# Tuning a minibinder against a flavin reductase-like protein

The starting design is an 86-residue helical minibinder that lays helix 3 across strands and loops of its target, a flavin reductase like domain-containing protein from unclassified Candidatus Pelagibacter. The flanking loops, helix 4 and the end of helix 2 extend the contact. Every structure and outcome here is computed, and none is measured.

Target sequence: MKEHGIELSGVSLKNKFINCLSLFTTGITSIIYKKDSQYEGITVNSFAPVSLKPKIIMWCLDKTSKSKKNFLRKNVIYKIIFLSKKQKKISKKLASTNNTFNKLYLNNIVKESLGYLECKLYKTYNVGDHYLVLHKVKSFKILKGKEPLIFFKSNYF

Starting binder: SDEEVERFGEKLAELGERLRENPSDEEIQEEMRELAEELLEEAVKSGNSAILFLFVAAVQHLNAYAGIEALEAMLEAFRRAGESSS

Predicted starting complex, target first:
């Protein structure tokens, strides 16, 4: 089985460096918004802060997402929830399609989390098969006494 | 290009390791910020999502090791990228 996309020679160092970069541990966040009387959300590991003054954060939205238009609305409050170690199943559920849920379920997600940001869309950048999404933070809450859900080498910890 | 992604990835790996080992070194922080700015501009210009995710990793490294204040100059880079996008 020798039909690698890189011909096995001059690009093996690229794969080693990219694999090394995957050793960087990330947290996991869920981006959630209200849709009619229910909620929808997705889970990403691309969350990062951008600025303290003003409070700006970013994340990346895959254009293959069926709900992509709903994440790009300017007058919607997006709740960005920092998932705890106990929330591996929630992370997997929100990574799949058709993840609509009610307020009670949202309240349980929030209650078990590390905390959250409430944000509005600030800017989007079109980058190939993804959007780079910037949000302005309007409010936040920290919930104490919990450990983060960790993503490392494509696995949860 | 694949060569461009590899070059950026090698630079990110080198700077990321230095930043992890010396997180308060302002010169290393500045080098990582400059790399992040370059990655953002190239990602938007080329539409290459591999470069986009290298940009995300650079920003995540800065925040994880140096803190959010190390990112203060990044807003100008975003403004420049927005001016060059359609």
């Amino acid at each position: 089985m020798k039909e690698h996309g890189i011909e096995l020679s001059g690009v093996s160092l690229k794969n080693k460096f990219i694999n090394c970069l995957s050793l960087f541990t990330t947290g996991i966040t869920s981006i959630i918004y209200k849709k009619d009387s229910q909620y929808e959300g997705i889970t990403v590991n691309s969350f990062a802060p951008v600025s303290l003054k003003p409070k700006i954060i970013m994340w990346c939205l895959d254009k293959t997402s069926k709900s992509k238009k709903n994440f790009l609305r300017k007058n919607v409050i997006y709740k960005i929830i920092f998932l705890s170690k106990k929330q591996k199943k929630i992370s997997k559920k929100l990574a799949s399609t058709n993840n609509t849920f009610n307020k009670l379920y949202l309240n349980n997600i929030v209650k078990e989390s590390l905390g959250y940001l409430e944000c509005k869309l600030y800017k989007t950048y079109n980058v190939g098969d993804h959007y780079l999404v910037l949000h302005k933070v309007k409010s936040f809450k920290i919930l104490k006494g919990k450990e983060p859900l960790i993503f490392f080498k494509s696995n949860y910890f | 290009s694949d060569e461009e992604v590899e070059r950026f990835g090698e630079k990110l790996a080198e700077l990321g390791e230095r930043l992890r080992e010396n997180p308060s070194d302002e010169e290393i922080q500045e080098e990582m910020r400059e790399l992040a700015e370059e990655l953002l501009e190239e990602a938007v210009k080329s539409g290459n999502s591999a470069i986009l995710f290298l940009f995300v990793a650079a920003v995540q490294h800065l925040n994880a090791y140096a803190g959010i204040e190390a990112l203060e100059a990044m807003l100008e880079a975003f403004r420049r990228a927005g001016e060059s996008s359609s």

## Helix 3 and its flanking loops

The first design makes the binder changes N48P and L52Q. N48 grazes target V127, while L52 nestles among target C60, V127 and L132. On a quick pass, the pair seems to hurt predicted binding badly. The model cannot place this variant reliably. Glutamine may suit the nonpolar patch poorly, or proline may distort the loop.

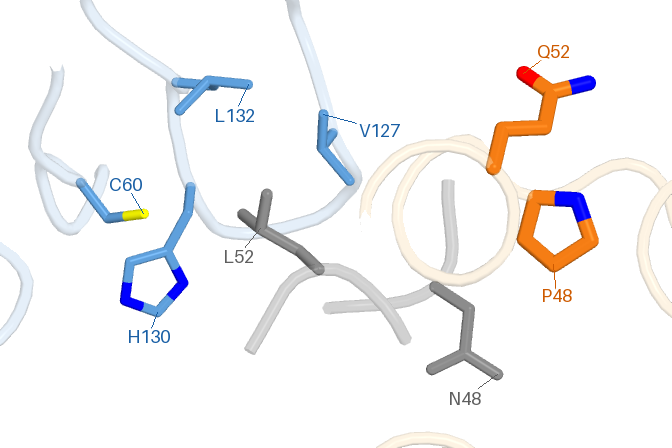
L52Q and N48P, laid onto the earlier pose near target C60, V127, H130 and L132, with old side chains gray, new ones orange and target residues blue. In every panel, a dashed line is a polar contact in that particular model; some don't hold up in repeat predictions, and the text doesn't count them.

Next come A43L and E69A. A43 brushes target V127, and E69 rests against target L52. This variant should bind far less tightly than the running best, according to the prediction. No dependable complex emerges, so crowding by the larger leucine is only a guess.

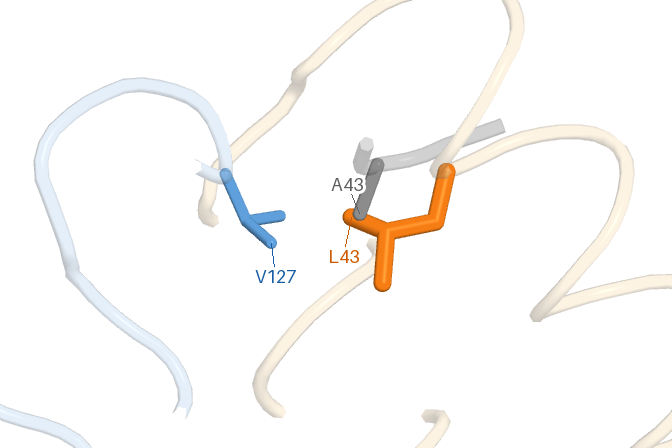
A43L beside target V127.

F53I, L54F, I68V and R79T go in together. F53 lies against target C60 and H130, and I68 against target P49 and L52; L54 and R79 skim target L21 and Y125, respectively. According to the structural model, the set sharply decreases binding. Its placement is uncertain, and no single change can be blamed.

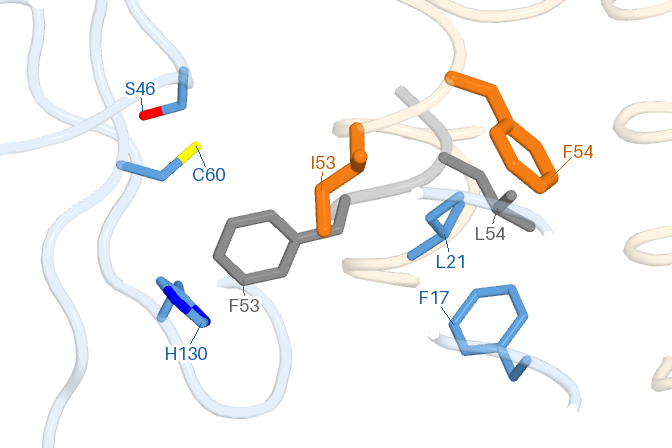
F53I and L54F with target F17, L21, S46, C60 and H130.

E6M and F53V replace a glutamate that just reaches target L13 and the ring against target C60 and H130. At first look, predicted binding suffers heavily. No clear docking results. Valine may be too short to cover the surface that phenylalanine does.

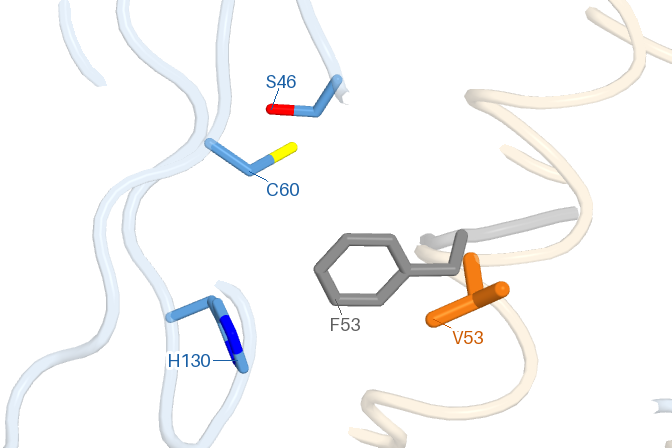
F53V near target S46, C60 and H130.

The next design combines F53W, H61I, L71I and F78S. F53 meets target C60 and H130, H61 target F24, and L71 target P49. F78 sits among target V50, Y125, L132 and L134, with a backbone hydrogen bond to Y125. The variant is expected to bind much less tightly than the running best. W53 adds target S46 and I71 shifts to target V50, but I61 and S78 lose steady contact. Leaving a small polar serine at a hydrophobic patch is plausibly part of the cost.

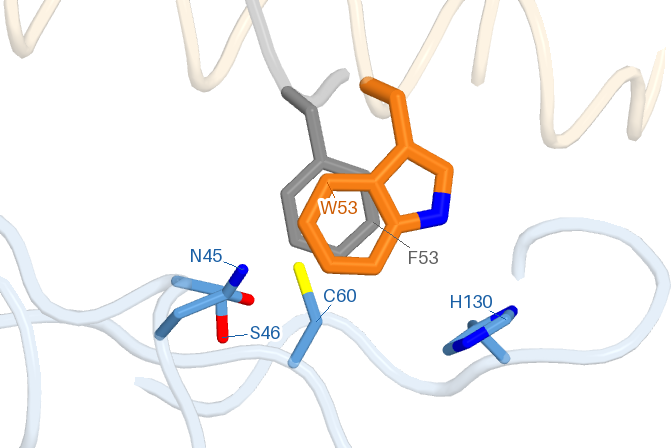
F53W with target N45, S46, C60 and H130.

## Helix 1 and the central interface

A13L changes a helix 1 residue with no lasting target contact, and G47N a loop glycine whose backbone hydrogen-bonds to that of target G128. In the structural model, the pair increases binding, and both changes carry forward. Binder L13 now reaches target C20, while N47 bonds to the target G128 backbone. The likely gain is added nonpolar contact with the polar link preserved, though neither change is tested alone.

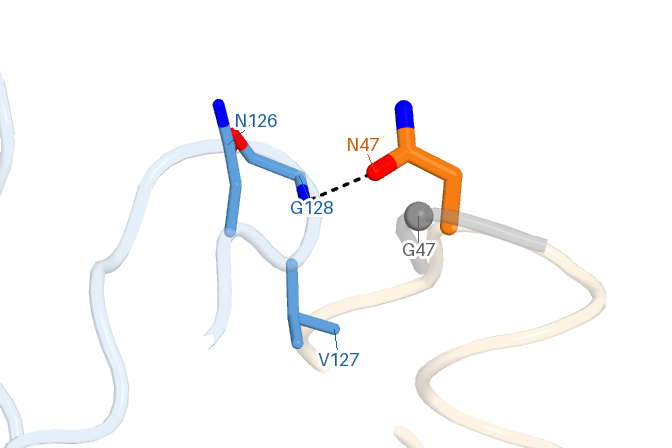
G47N beside target N126, V127 and G128.

L54F and V56Y enlarge two helix 3 residues. In the running best, L54 leans on target F17, and V56 on target S46 and M58. A quick pass predicts serious harm to binding. The binder finds no convincing position, perhaps because the rings need more room than this face offers.

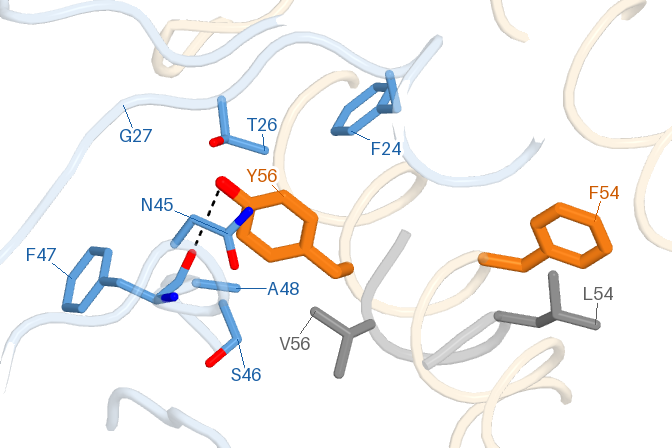
V56Y and L54F with target F24, T26 and N45 through A48.

V5N and I68T put polar groups where V5 meets target F17 and I68 meets target P49 and L52. The variant is predicted to bind about as well as the running best, and is not kept. N5 only grazes F17, while T68 retains both partners. Neither site seems to depend strictly on its original hydrophobic side chain.

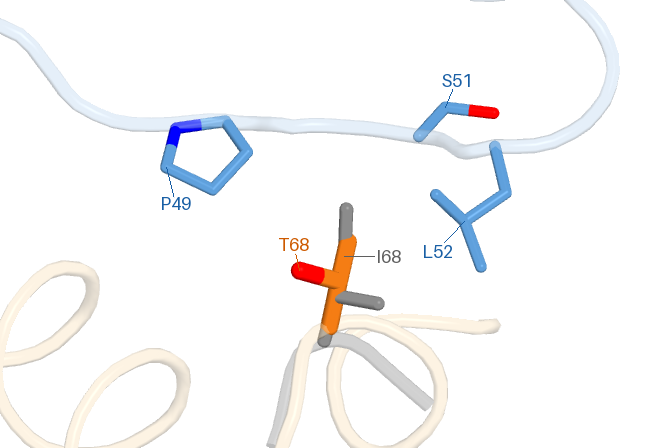
I68T near target P49, S51 and L52.

## Helix 4 and the end of helix 3

E6R, N48S, M74I and F78L come together. E6 has only faint contact with target L13, N48 with target V127 and G128, and M74 with target V50; F78 occupies the patch of target V50, Y125, L132 and L134. The model has this set increasing binding, and all four changes are kept.

L78 holds target V50 and Y125, including the backbone hydrogen bond, but gives up L132 and L134. R6 has no steady partner, and S48 and I74 stay marginal. Binder L75 gains target V50 as I68 loses target P49. Leucine appears sufficient at position 78, but the contacts do not clearly explain the gain.

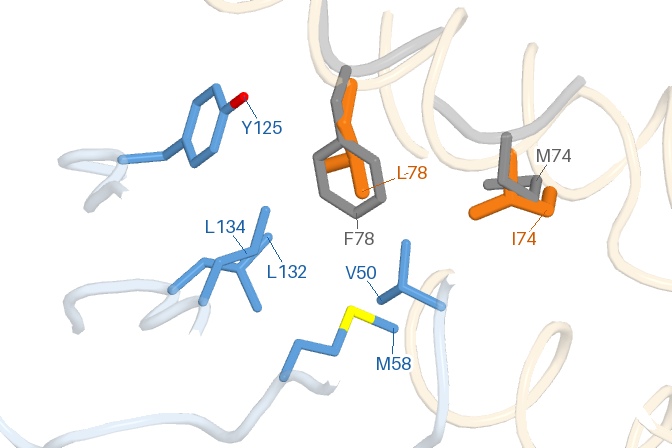
F78L and M74I with target V50, M58, Y125, L132 and L134.

A43M, S48V, V59M and A64Y all add bulk. A43 and S48 skim target V127, V59 presses on target M58, and A64 brushes target F24. On a quick pass, modelled binding falls steeply. No trustworthy arrangement is found. Overcrowding is plausible, but cannot be traced to one position.

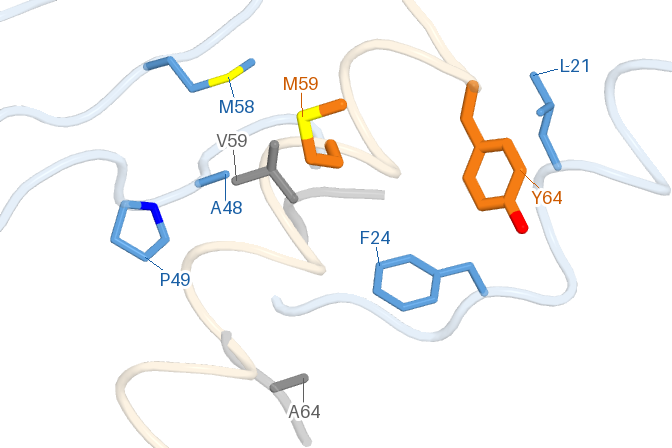
V59M and A64Y with target L21, F24, A48, P49 and M58.

N63A and I68P alter the end of helix 3 and the following loop, where N63 touches target P49 and I68 touches target L52. The variant is expected to bind more tightly than the running best, and both changes carry forward. A63 and P68 keep those partners, and binder E69 gains contact with target L52. Alanine favors helices and proline restricts the backbone, so the pair may steady this corner.

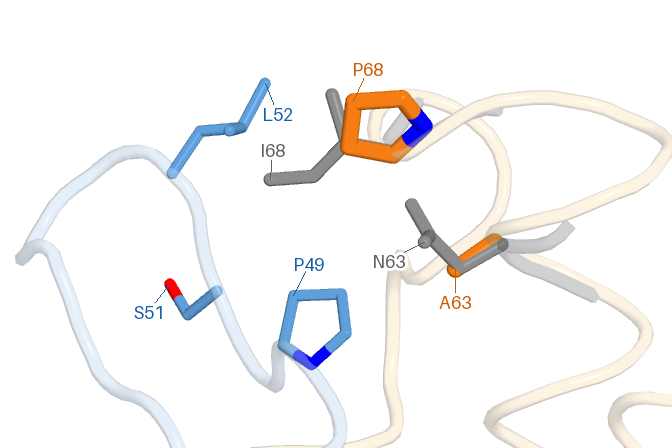
I68P and N63A near target P49, S51 and L52.

## Loop contacts and neighboring helix residues

N47G and P68I restore two starting residues. N47 bonds to the target G128 backbone, and P68 rests on target L52. According to the model, the reversal greatly decreases binding. I68 touches target P49 and L52, but G47 merely skims target V127, G128 and D129, without the hydrogen bond it makes in the starting design. The missing bond and looser loops could both contribute.

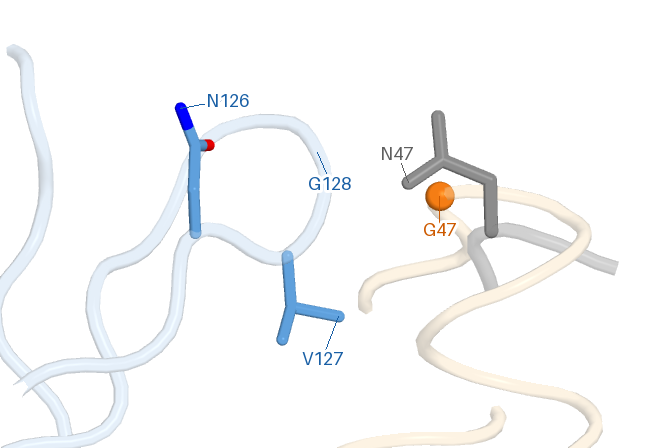
N47G beside target N126, V127 and G128.

L71M and L75I exchange one hydrophobic shape for another. L71 covers target P49 and V50, while L75 spans target V50, S51, P54 and I56. At first look, the pair badly hurts predicted binding. M71 keeps only V50, I75 keeps V50 and I56, and binder E69 loses target L52, although V56 gains target M58. Side-chain shape probably matters here as well as hydrophobicity.

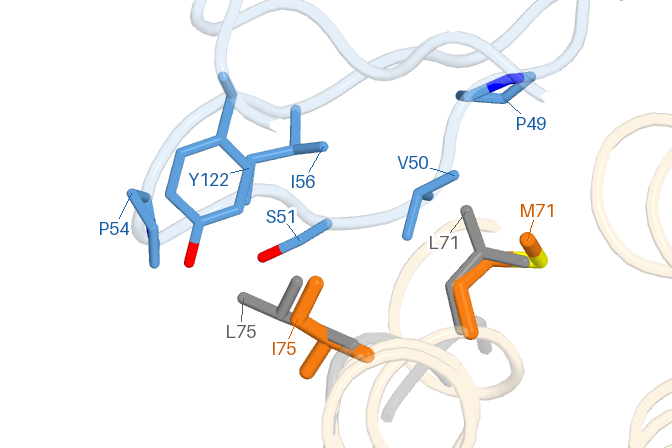
L75I and L71M with target P49, V50, S51, P54, I56 and Y122.

E69N and A81R change a glutamate lying against target L52 and an alanine just within reach of target Y125. The variant is predicted to bind far less tightly than the running best. N69 has no stable contact and R81 stays marginal, while binder V56 picks up target M58. Asparagine may be too short, or the added net positive charge unfavorable; the contacts hardly explain so large a drop.

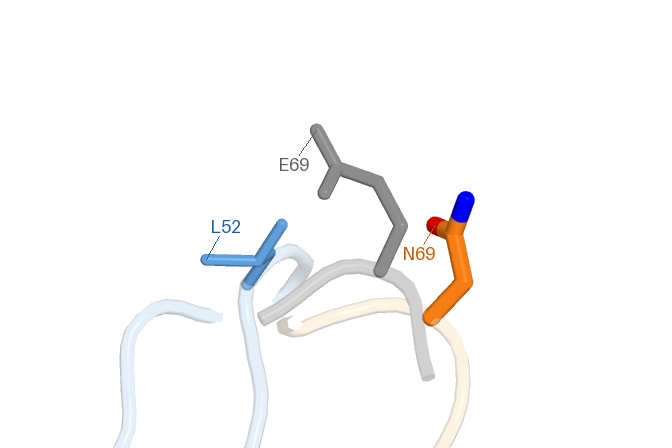
E69N beside target L52.

Q60V comes with L71F. Q60 lies against target F24 and hydrogen-bonds to the backbone of target N45 and F47; L71 covers target P49 and V50. In the structural model, binding decreases sharply. The complex can no longer be placed with confidence. Valine cannot make glutamine's side-chain hydrogen bonds, a likely cost, though F71 may also fit poorly.

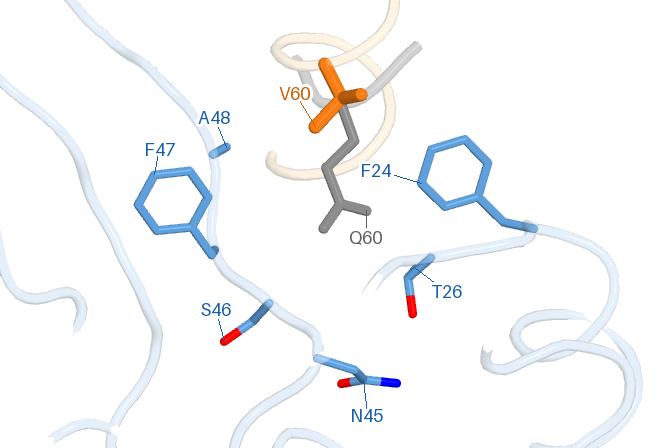
Q60V with target F24, T26 and N45 through A48.

## The whole interface

The overall best design carries E6R, A13L, G47N, N48S, N63A, I68P, M74I and F78L. It is predicted to bind far better than the start, with a confidently modelled interface.

Final binder: SDEEVRRFGEKLLELGERLRENPSDEEIQEEMRELAEELLEEAVKSNSSAILFLFVAAVQHLAAYAGPEALEAILEALRRAGESSS

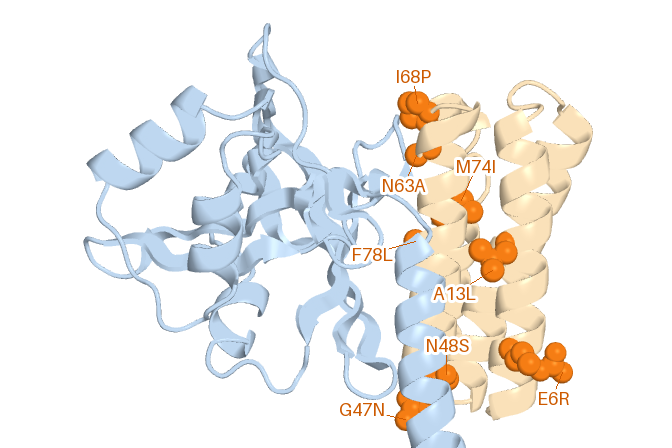
The final complex, with the target pale blue, the binder pale orange and side chains that differ from the start as orange spheres.

The predictions favor a largely hydrophobic helix 3: leucine at binder position 52 against target C60, V127 and L132, phenylalanine at 53 against target C60 and H130, and compact valines at 56 and 59. Hydrogen bonds come from binder Q60 to the target N45 and F47 backbone, N47 to the target G128 backbone, and S49 to target D129.

Around that center, they favor leucines at binder positions 71, 75 and 78 near target V50, and at 13 against target C20, with A63, P68 and E69 along target P49 and L52. They disfavor extra bulk along helix 3, polar residues at 52 or 78, smaller branched residues at 53, and removal of the amides at 47 and 60. These preferences are inferred from combined changes, so each is tentative for any single position.